Engineer: The target is a PhnB-like domain-containing protein from Bacteroidota: MNKLFYMSTHISAYINFNGKCREAMTFYQQSLGGTLEFQTVAESPVAGQMPPSMKDQIVHSTLTSGDLKIMASDLTRGPFATGNNITLAVHCSSEEEIRRFFNNLSQGGEIADQLQVMFWGDLFGSLVDKFGIPWLFNLPLKK

The starting minibinder is: MSAVSRAMERMYEWADERMERFERKLERYLDEEEADELYEELRQAVDSILEEAEEEVEGMDEADAREALLWALRIIFIIIDQYWDYIDEEARRQ

A model of the two together, with the target as the first chain:
Amino acid sequence: MNKLFYMSTHISAYINFNGKCREAMTFYQQSLGGTLEFQTVAESPVAGQMPPSMKDQIVHSTLTSGDLKIMASDLTRGPFATGNNITLAVHCSSEEEIRRFFNNLSQGGEIADQLQVMFWGDLFGSLVDKFGIPWLFNLPLKK
Amino acid sequence: MSAVSRAMERMYEWADERMERFERKLERYLDEEEADELYEELRQAVDSILEEAEEEVEGMDEADAREALLWALRIIFIIIDQYWDYIDEEARRQ
Repeated sequence: MNKLFYMSTHISAYINFNGKCREAMTFYQQSLGGTLEFQTVAESPVAGQMPPSMKDQIVHSTLTSGDLKIMASDLTRGPFATGNNITLAVHCSSEEEIRRFFNNLSQGGEIADQLQVMFWGDLFGSLVDKFGIPWLFNLPLKK
Repeated sequence: MSAVSRAMERMYEWADERMERFERKLERYLDEEEADELYEELRQAVDSILEEAEEEVEGMDEADAREALLWALRIIFIIIDQYWDYIDEEARRQ
């Protein structure tokens, strides 16, 4: 069978910011690594219909680092609001990686659970970053 | 031609340009048969979104139409990214 659009079912994070998308995604690239791409209102086919103050707003952006993918924009449906009902979970592949990611993403934010070995044997930590996004990081430890 | 109609024309032109970029990526990583199948699937999805957006904005004032078109554009980017991810995954499977 040669059906080429066949992909495994998966989920991806899409974060909505209210004008902070470029700043936040740049911070995520610096924290997590990867390739960052932006599409602005000014570069879009609808630029001529937008107020000049919107030209730098982000229509779509992606950060890709291996299997890690984060998408984001400055577009929202309705009033912009933030909350704590969703947390992004990063399943790290090495102790060096989880310590680096955790330390980097915590800058300017608030650590909720210090990175430590939990009773079930994993290295785990959680934080709210400086843009108000909750994260947790987990690494199974051998033995 | 109204501002909304001109925006829709630019949306279709923009989509043609993005599909050309996608076609070049397909040709780099996939054989002709696989490339043609993915191209046609994505082309169909993008055209459907644009046609639905065009119908939705009919009769809207410019402000409402602008927001609807930005949302259609976001959806198109999400779908293109999904196809891009598929090709990148195929390229990693040597």

Analyst: All structures and outcomes here are a structural model's predictions, plausible but unverified by measurement.

Engineer: Binder W71 lies against target T76 and R77, and Y86 against target Y6 and M7, all on helix 3 on the binder's side. Where does W to L at position 71 with Y to L at position 86 stand?

Analyst: Behind the start, our baseline, in predicted binding. The model cannot place this candidate reliably. Losing aromatic surface may hurt, but either replacement could be responsible.

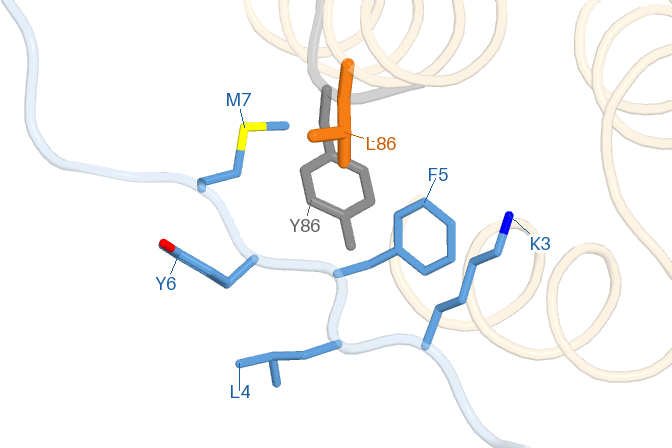
Y to L at position 86 near target F5, Y6 and M7, with the old side chain gray, the new orange and the target blue. These views use one predicted model apiece and draw its polar contacts as dashes; some don't hold up in repeat predictions, and the text doesn't count them.

Engineer: Should I prioritize Y to H at position 86 alone, changing that same tyrosine?

Analyst: No particular reason; predicted binding is about unchanged. Histidine meets target F5 and M7, so a smaller ring seems sufficient. The baseline stays.

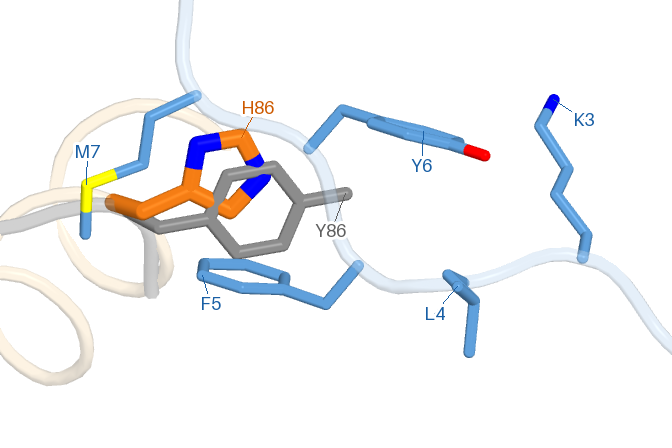
Y to H at position 86 near target F5, Y6 and M7.

Engineer: Binder R10, in helix 1, touches target P45 and hydrogen-bonds to its backbone; E90 has no lasting contact. Which way do R to N at position 10 and E to I at position 90 push binding?

Analyst: Upward, as modelled, and both enter the baseline. Asparagine keeps the P45 contacts, I90 stays unengaged, and binder L70 loses target V46. A shorter hydrogen-bond donor may be cheaper to immobilize, but neither replacement is isolated.

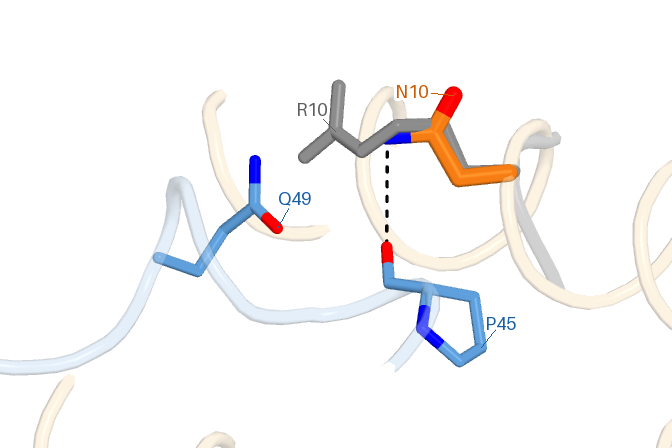
R to N at position 10 near target P45 and Q49.

Engineer: Binder R6 grazes target Q49, and Y86 now touches target L4 and M7. Does R to M at position 6 with Y to H at position 86 favour binding?

Analyst: It seems neutral in the prediction, so neither is kept. Methionine also just grazes Q49. Histidine touches target F5 and M7 and hydrogen-bonds to L4's backbone, without evident benefit.

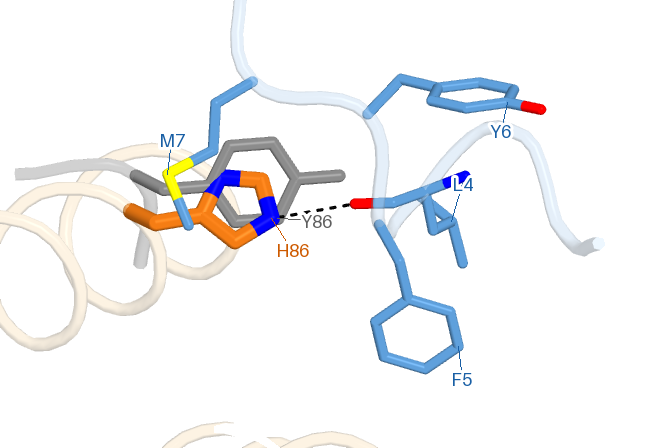
Y to H at position 86 near target L4, F5 and M7.

Engineer: Binder E34, in helix 2, contacts target L4, while Q82 brushes target M7. Do E to D at position 34 and Q to Y at position 82 strengthen or weaken the complex?

Analyst: Neither, by prediction; the baseline holds. Aspartate keeps L4, tyrosine rests on M7, and binder Y86, E89 and I90 gain contacts with target F5. Perhaps this terminal stretch is too flexible to reward them.

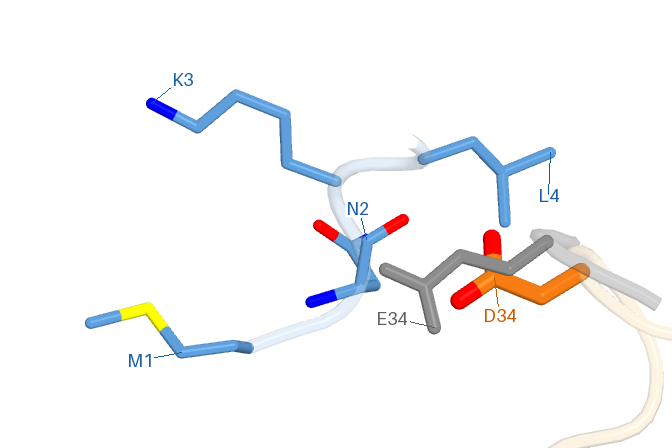
E to D at position 34 near target K3 and L4.

Engineer: In helix 3, binder L69 meets target V46, and L73 meets target P45 and V59. Where does L to R at position 69 with L to Y at position 73 stand?

Analyst: Far behind the baseline in predicted binding, with no dependable bound arrangement. A charge and a bulky polar ring probably suit this hydrophobic patch poorly, though their effects cannot be separated.

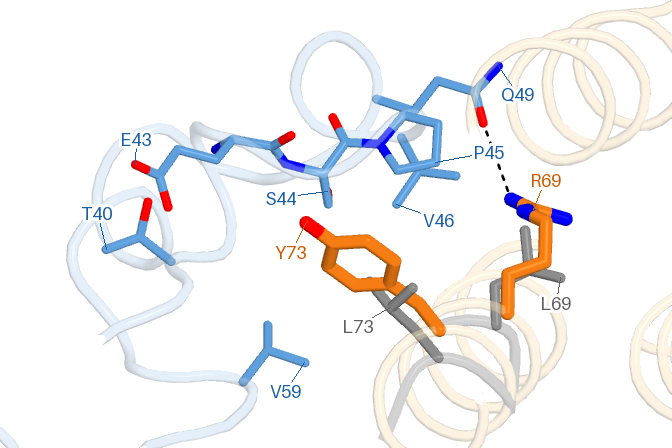
L to R at position 69 and L to Y at position 73 near target P45, V46 and V59.

Engineer: Binder R6 still skims target Q49, and Y83 currently holds no consistent contact. Should I prioritize R to M at position 6 with Y to F at position 83?

Analyst: Yes; predicted binding rises, and both join the baseline. M6 only skims Q49, while F83 settles against target F5. Since M6 showed no benefit earlier, dropping the hydroxyl beside a nonpolar ring is the likelier cause, though untested alone.

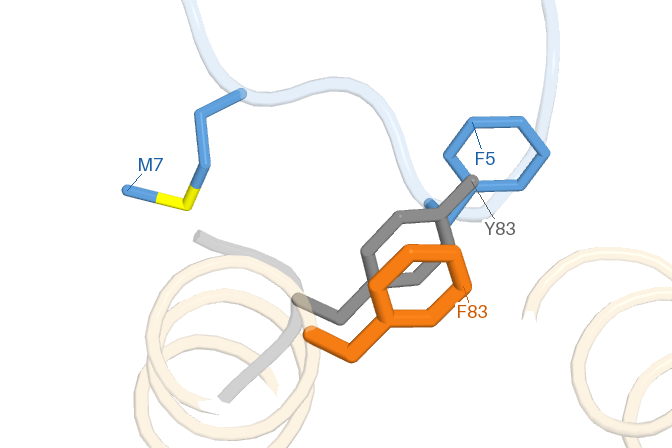
Y to F at position 83 near target F5 and M7.

Engineer: Binder E34 touches target L4, and W71 spans target L75, T76 and R77. Which way do E to F at position 34 and W to I at position 71 push binding?

Analyst: Downward in the model, so both are dropped. F34 keeps L4, but I71 reaches only R77. Both candidates lacking tryptophan fall behind, suggesting its broad ring matters, although each carries another replacement.

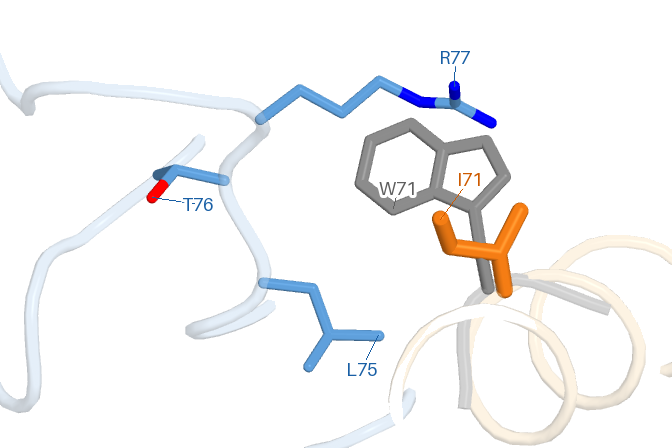
W to I at position 71 near target L75, T76 and R77.

Engineer: Binder A3, early in helix 1, hardly reaches target Q49. Does A to I at position 3 favour binding or disfavour it?

Analyst: It is predicted to favour it, and enters the baseline. Isoleucine rests against Q49, and binder L70 gains target V41. The larger side chain probably fills a gap alanine leaves.

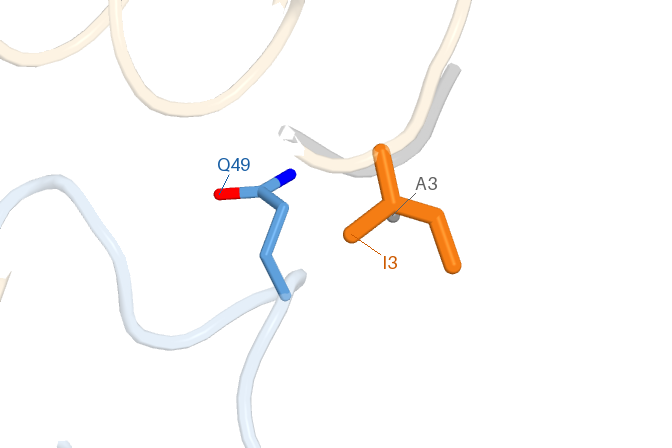
A to I at position 3 near target Q49.

Engineer: Binder R18 brushes target Q39, and L69 now lacks a persistent contact. Do R to V at position 18 and L to V at position 69 strengthen or weaken the complex?

Analyst: They strengthen the modelled complex, and both are kept. V18 is unengaged, V69 meets target V46 and M50, and binder N10 hydrogen-bonds to target Q49. Some contacts lapse, including binder R74's bond to target L75's backbone. Compact valine may fit better at 69, but the credit is unresolved.

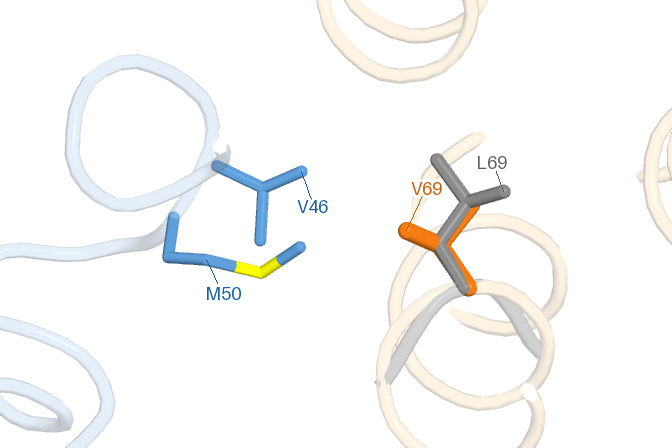
L to V at position 69 near target V46 and M50.

Engineer: Neither binder L30, in a loop, nor E37, in helix 2, holds onto the target. Where does L to I at position 30 with E to R at position 37 stand?

Analyst: About level with the baseline in predicted binding, so neither is adopted. Both new residues remain unengaged, which probably explains it.

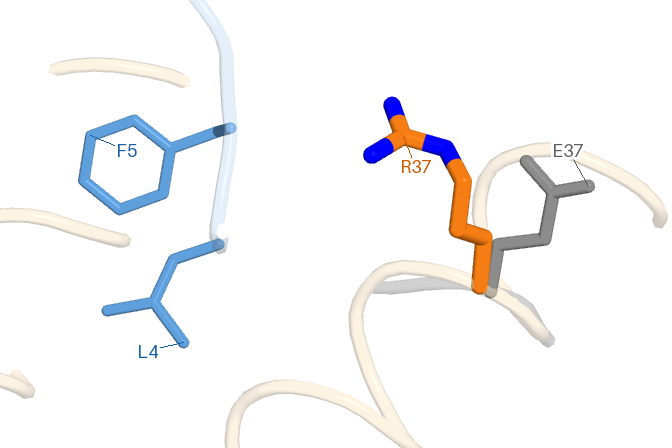
E to R at position 37 near target L4 and F5.

Engineer: Binder R66 hydrogen-bonds to target Q49's backbone and touches M50 and P51; Y86 touches target F5 and M7. Should I prioritize R to L at position 66 with Y to H at position 86?

Analyst: No particular reason; expected binding holds, as does the baseline. L66 lies against Q49 and M50, and H86 touches target L4 and bonds to its backbone. These may offset what is lost, including binder V69's contacts.

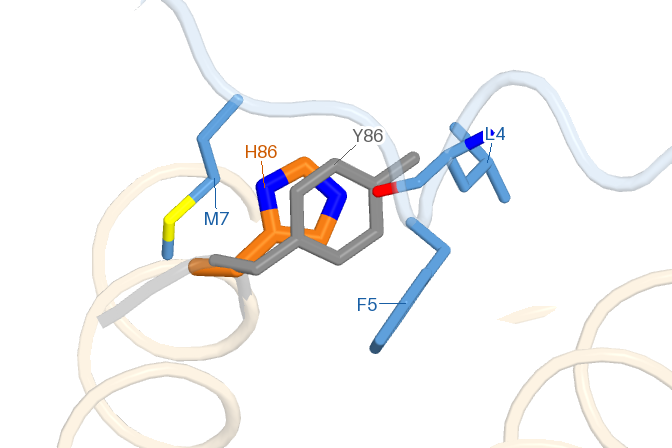
Y to H at position 86 near target L4, F5 and M7.

Engineer: Which way does E to R at position 37 alone, replacing that unengaged glutamate, push binding?

Analyst: Essentially nowhere, by prediction, so the baseline stays. Arginine only brushes target L4 and F5, nonpolar side chains that offer its charge little.

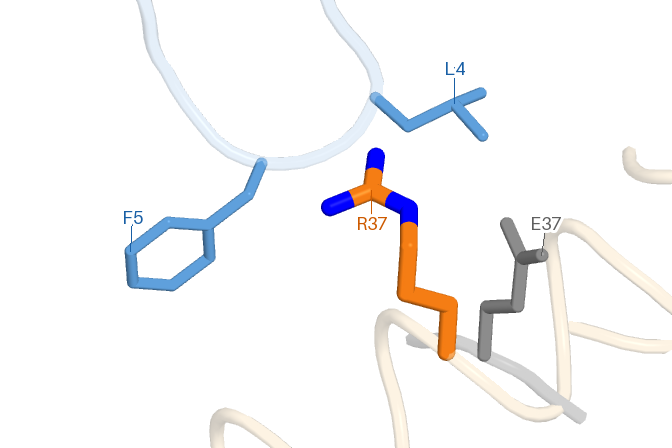
E to R at position 37 near target L4 and F5.

Engineer: Binder F77, in helix 3, covers target strand residues Q39, V59 and H60. Does F to N at position 77 favour binding or disfavour it?

Analyst: It disfavours predicted binding and is dropped. Asparagine hydrogen-bonds to Q39 and keeps H60, but loses V59. The polar bond apparently cannot repay the lost hydrophobic cover.

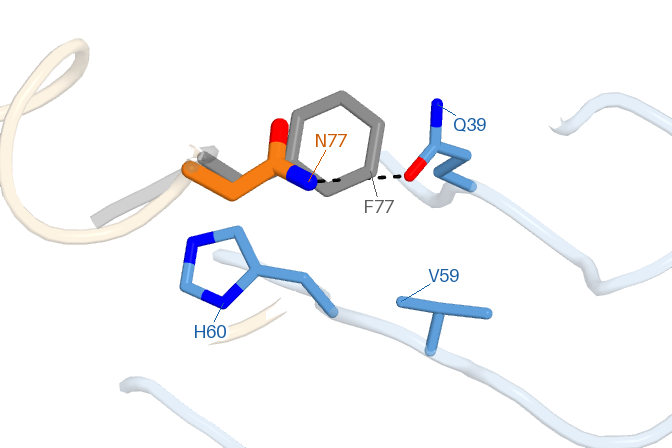
F to N at position 77 near target Q39, V59 and H60.

Engineer: Does R to L at position 66 alone, replacing the arginine bonded to target Q49, strengthen or weaken the complex?

Analyst: Neither, as computed; the baseline stands. Leucine touches target Q49 and M50, so nonpolar contact may substitute for the bond. Binder V69 and F83 lose their contacts, suggesting those are not indispensable.

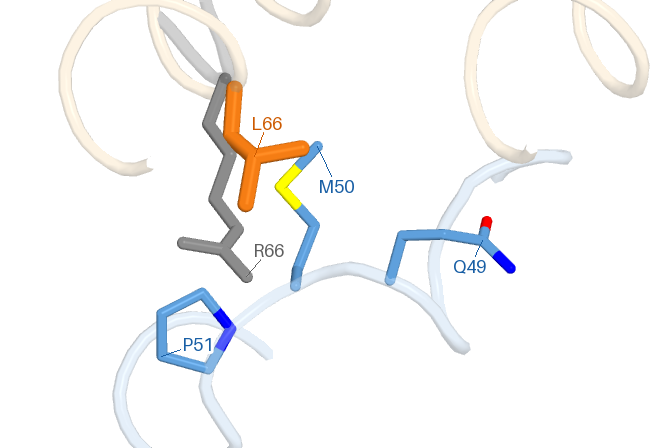
R to L at position 66 near target Q49, M50 and P51.

Engineer: Binder E41 lies against target F5, and A68 grazes target R77. Where does E to F at position 41 with A to Q at position 68 stand?

Analyst: Behind the baseline in predicted binding, so neither is kept. F41 retains F5 and Q68 hydrogen-bonds to R77, but binder E56 loses its salt bridge to R77 and binder Y86 loses F5. Either newcomer may displace a useful partner.

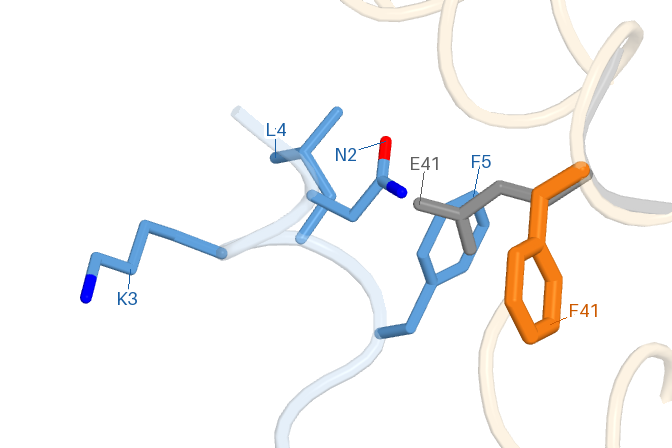
E to F at position 41 near target L4 and F5.

Engineer: Which design is best overall?

Analyst: The one carrying I3, M6, N10, V18, V69, F83 and I90, predicted to bind far better than the start: MSIVSMAMENMYEWADEVMERFERKLERYLDEEEADELYEELRQAVDSILEEAEEEVEGMDEADAREAVLWALRIIFIIIDQFWDYIDEIARRQ

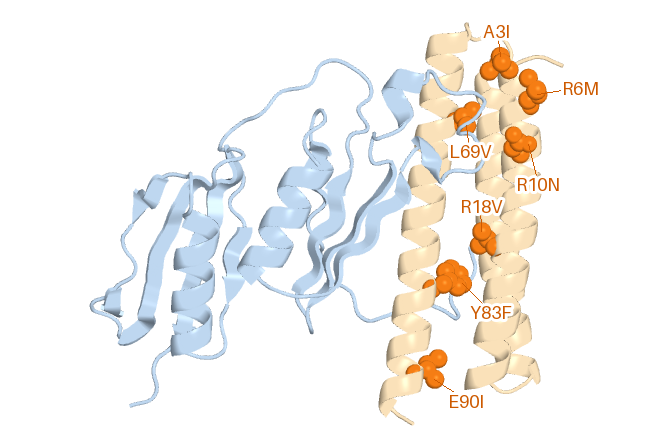
The final complex, target pale blue and binder pale orange, with side chains differing from the start as orange spheres.

Engineer: What does this target want from a binder?

Analyst: The predictions favor a largely hydrophobic helix 3: aliphatic residues at 69, 70 and 73 against target P45, V46, M50 and V59, phenylalanine at 77 over V59 and H60, and probably tryptophan at 71 along target L75 to R77. The best model also pairs binder R74 with target N16 and S73, D81 with H60, D85 with K69, and E56 with R77, though none of those binder residues is varied.

At the edges, they favor isoleucine at 3 and, less certainly, asparagine at 10 beside target Q49 and phenylalanine at 83 beside target F5. Binder positions 37, 66 and 86 tolerate the alternatives R, L and H, respectively. Avoid a small polar residue at 77 and, on evidence from paired replacements, shrinking 71, putting charge and bulk at 69 and 73, or enlarging 41 and 68 together.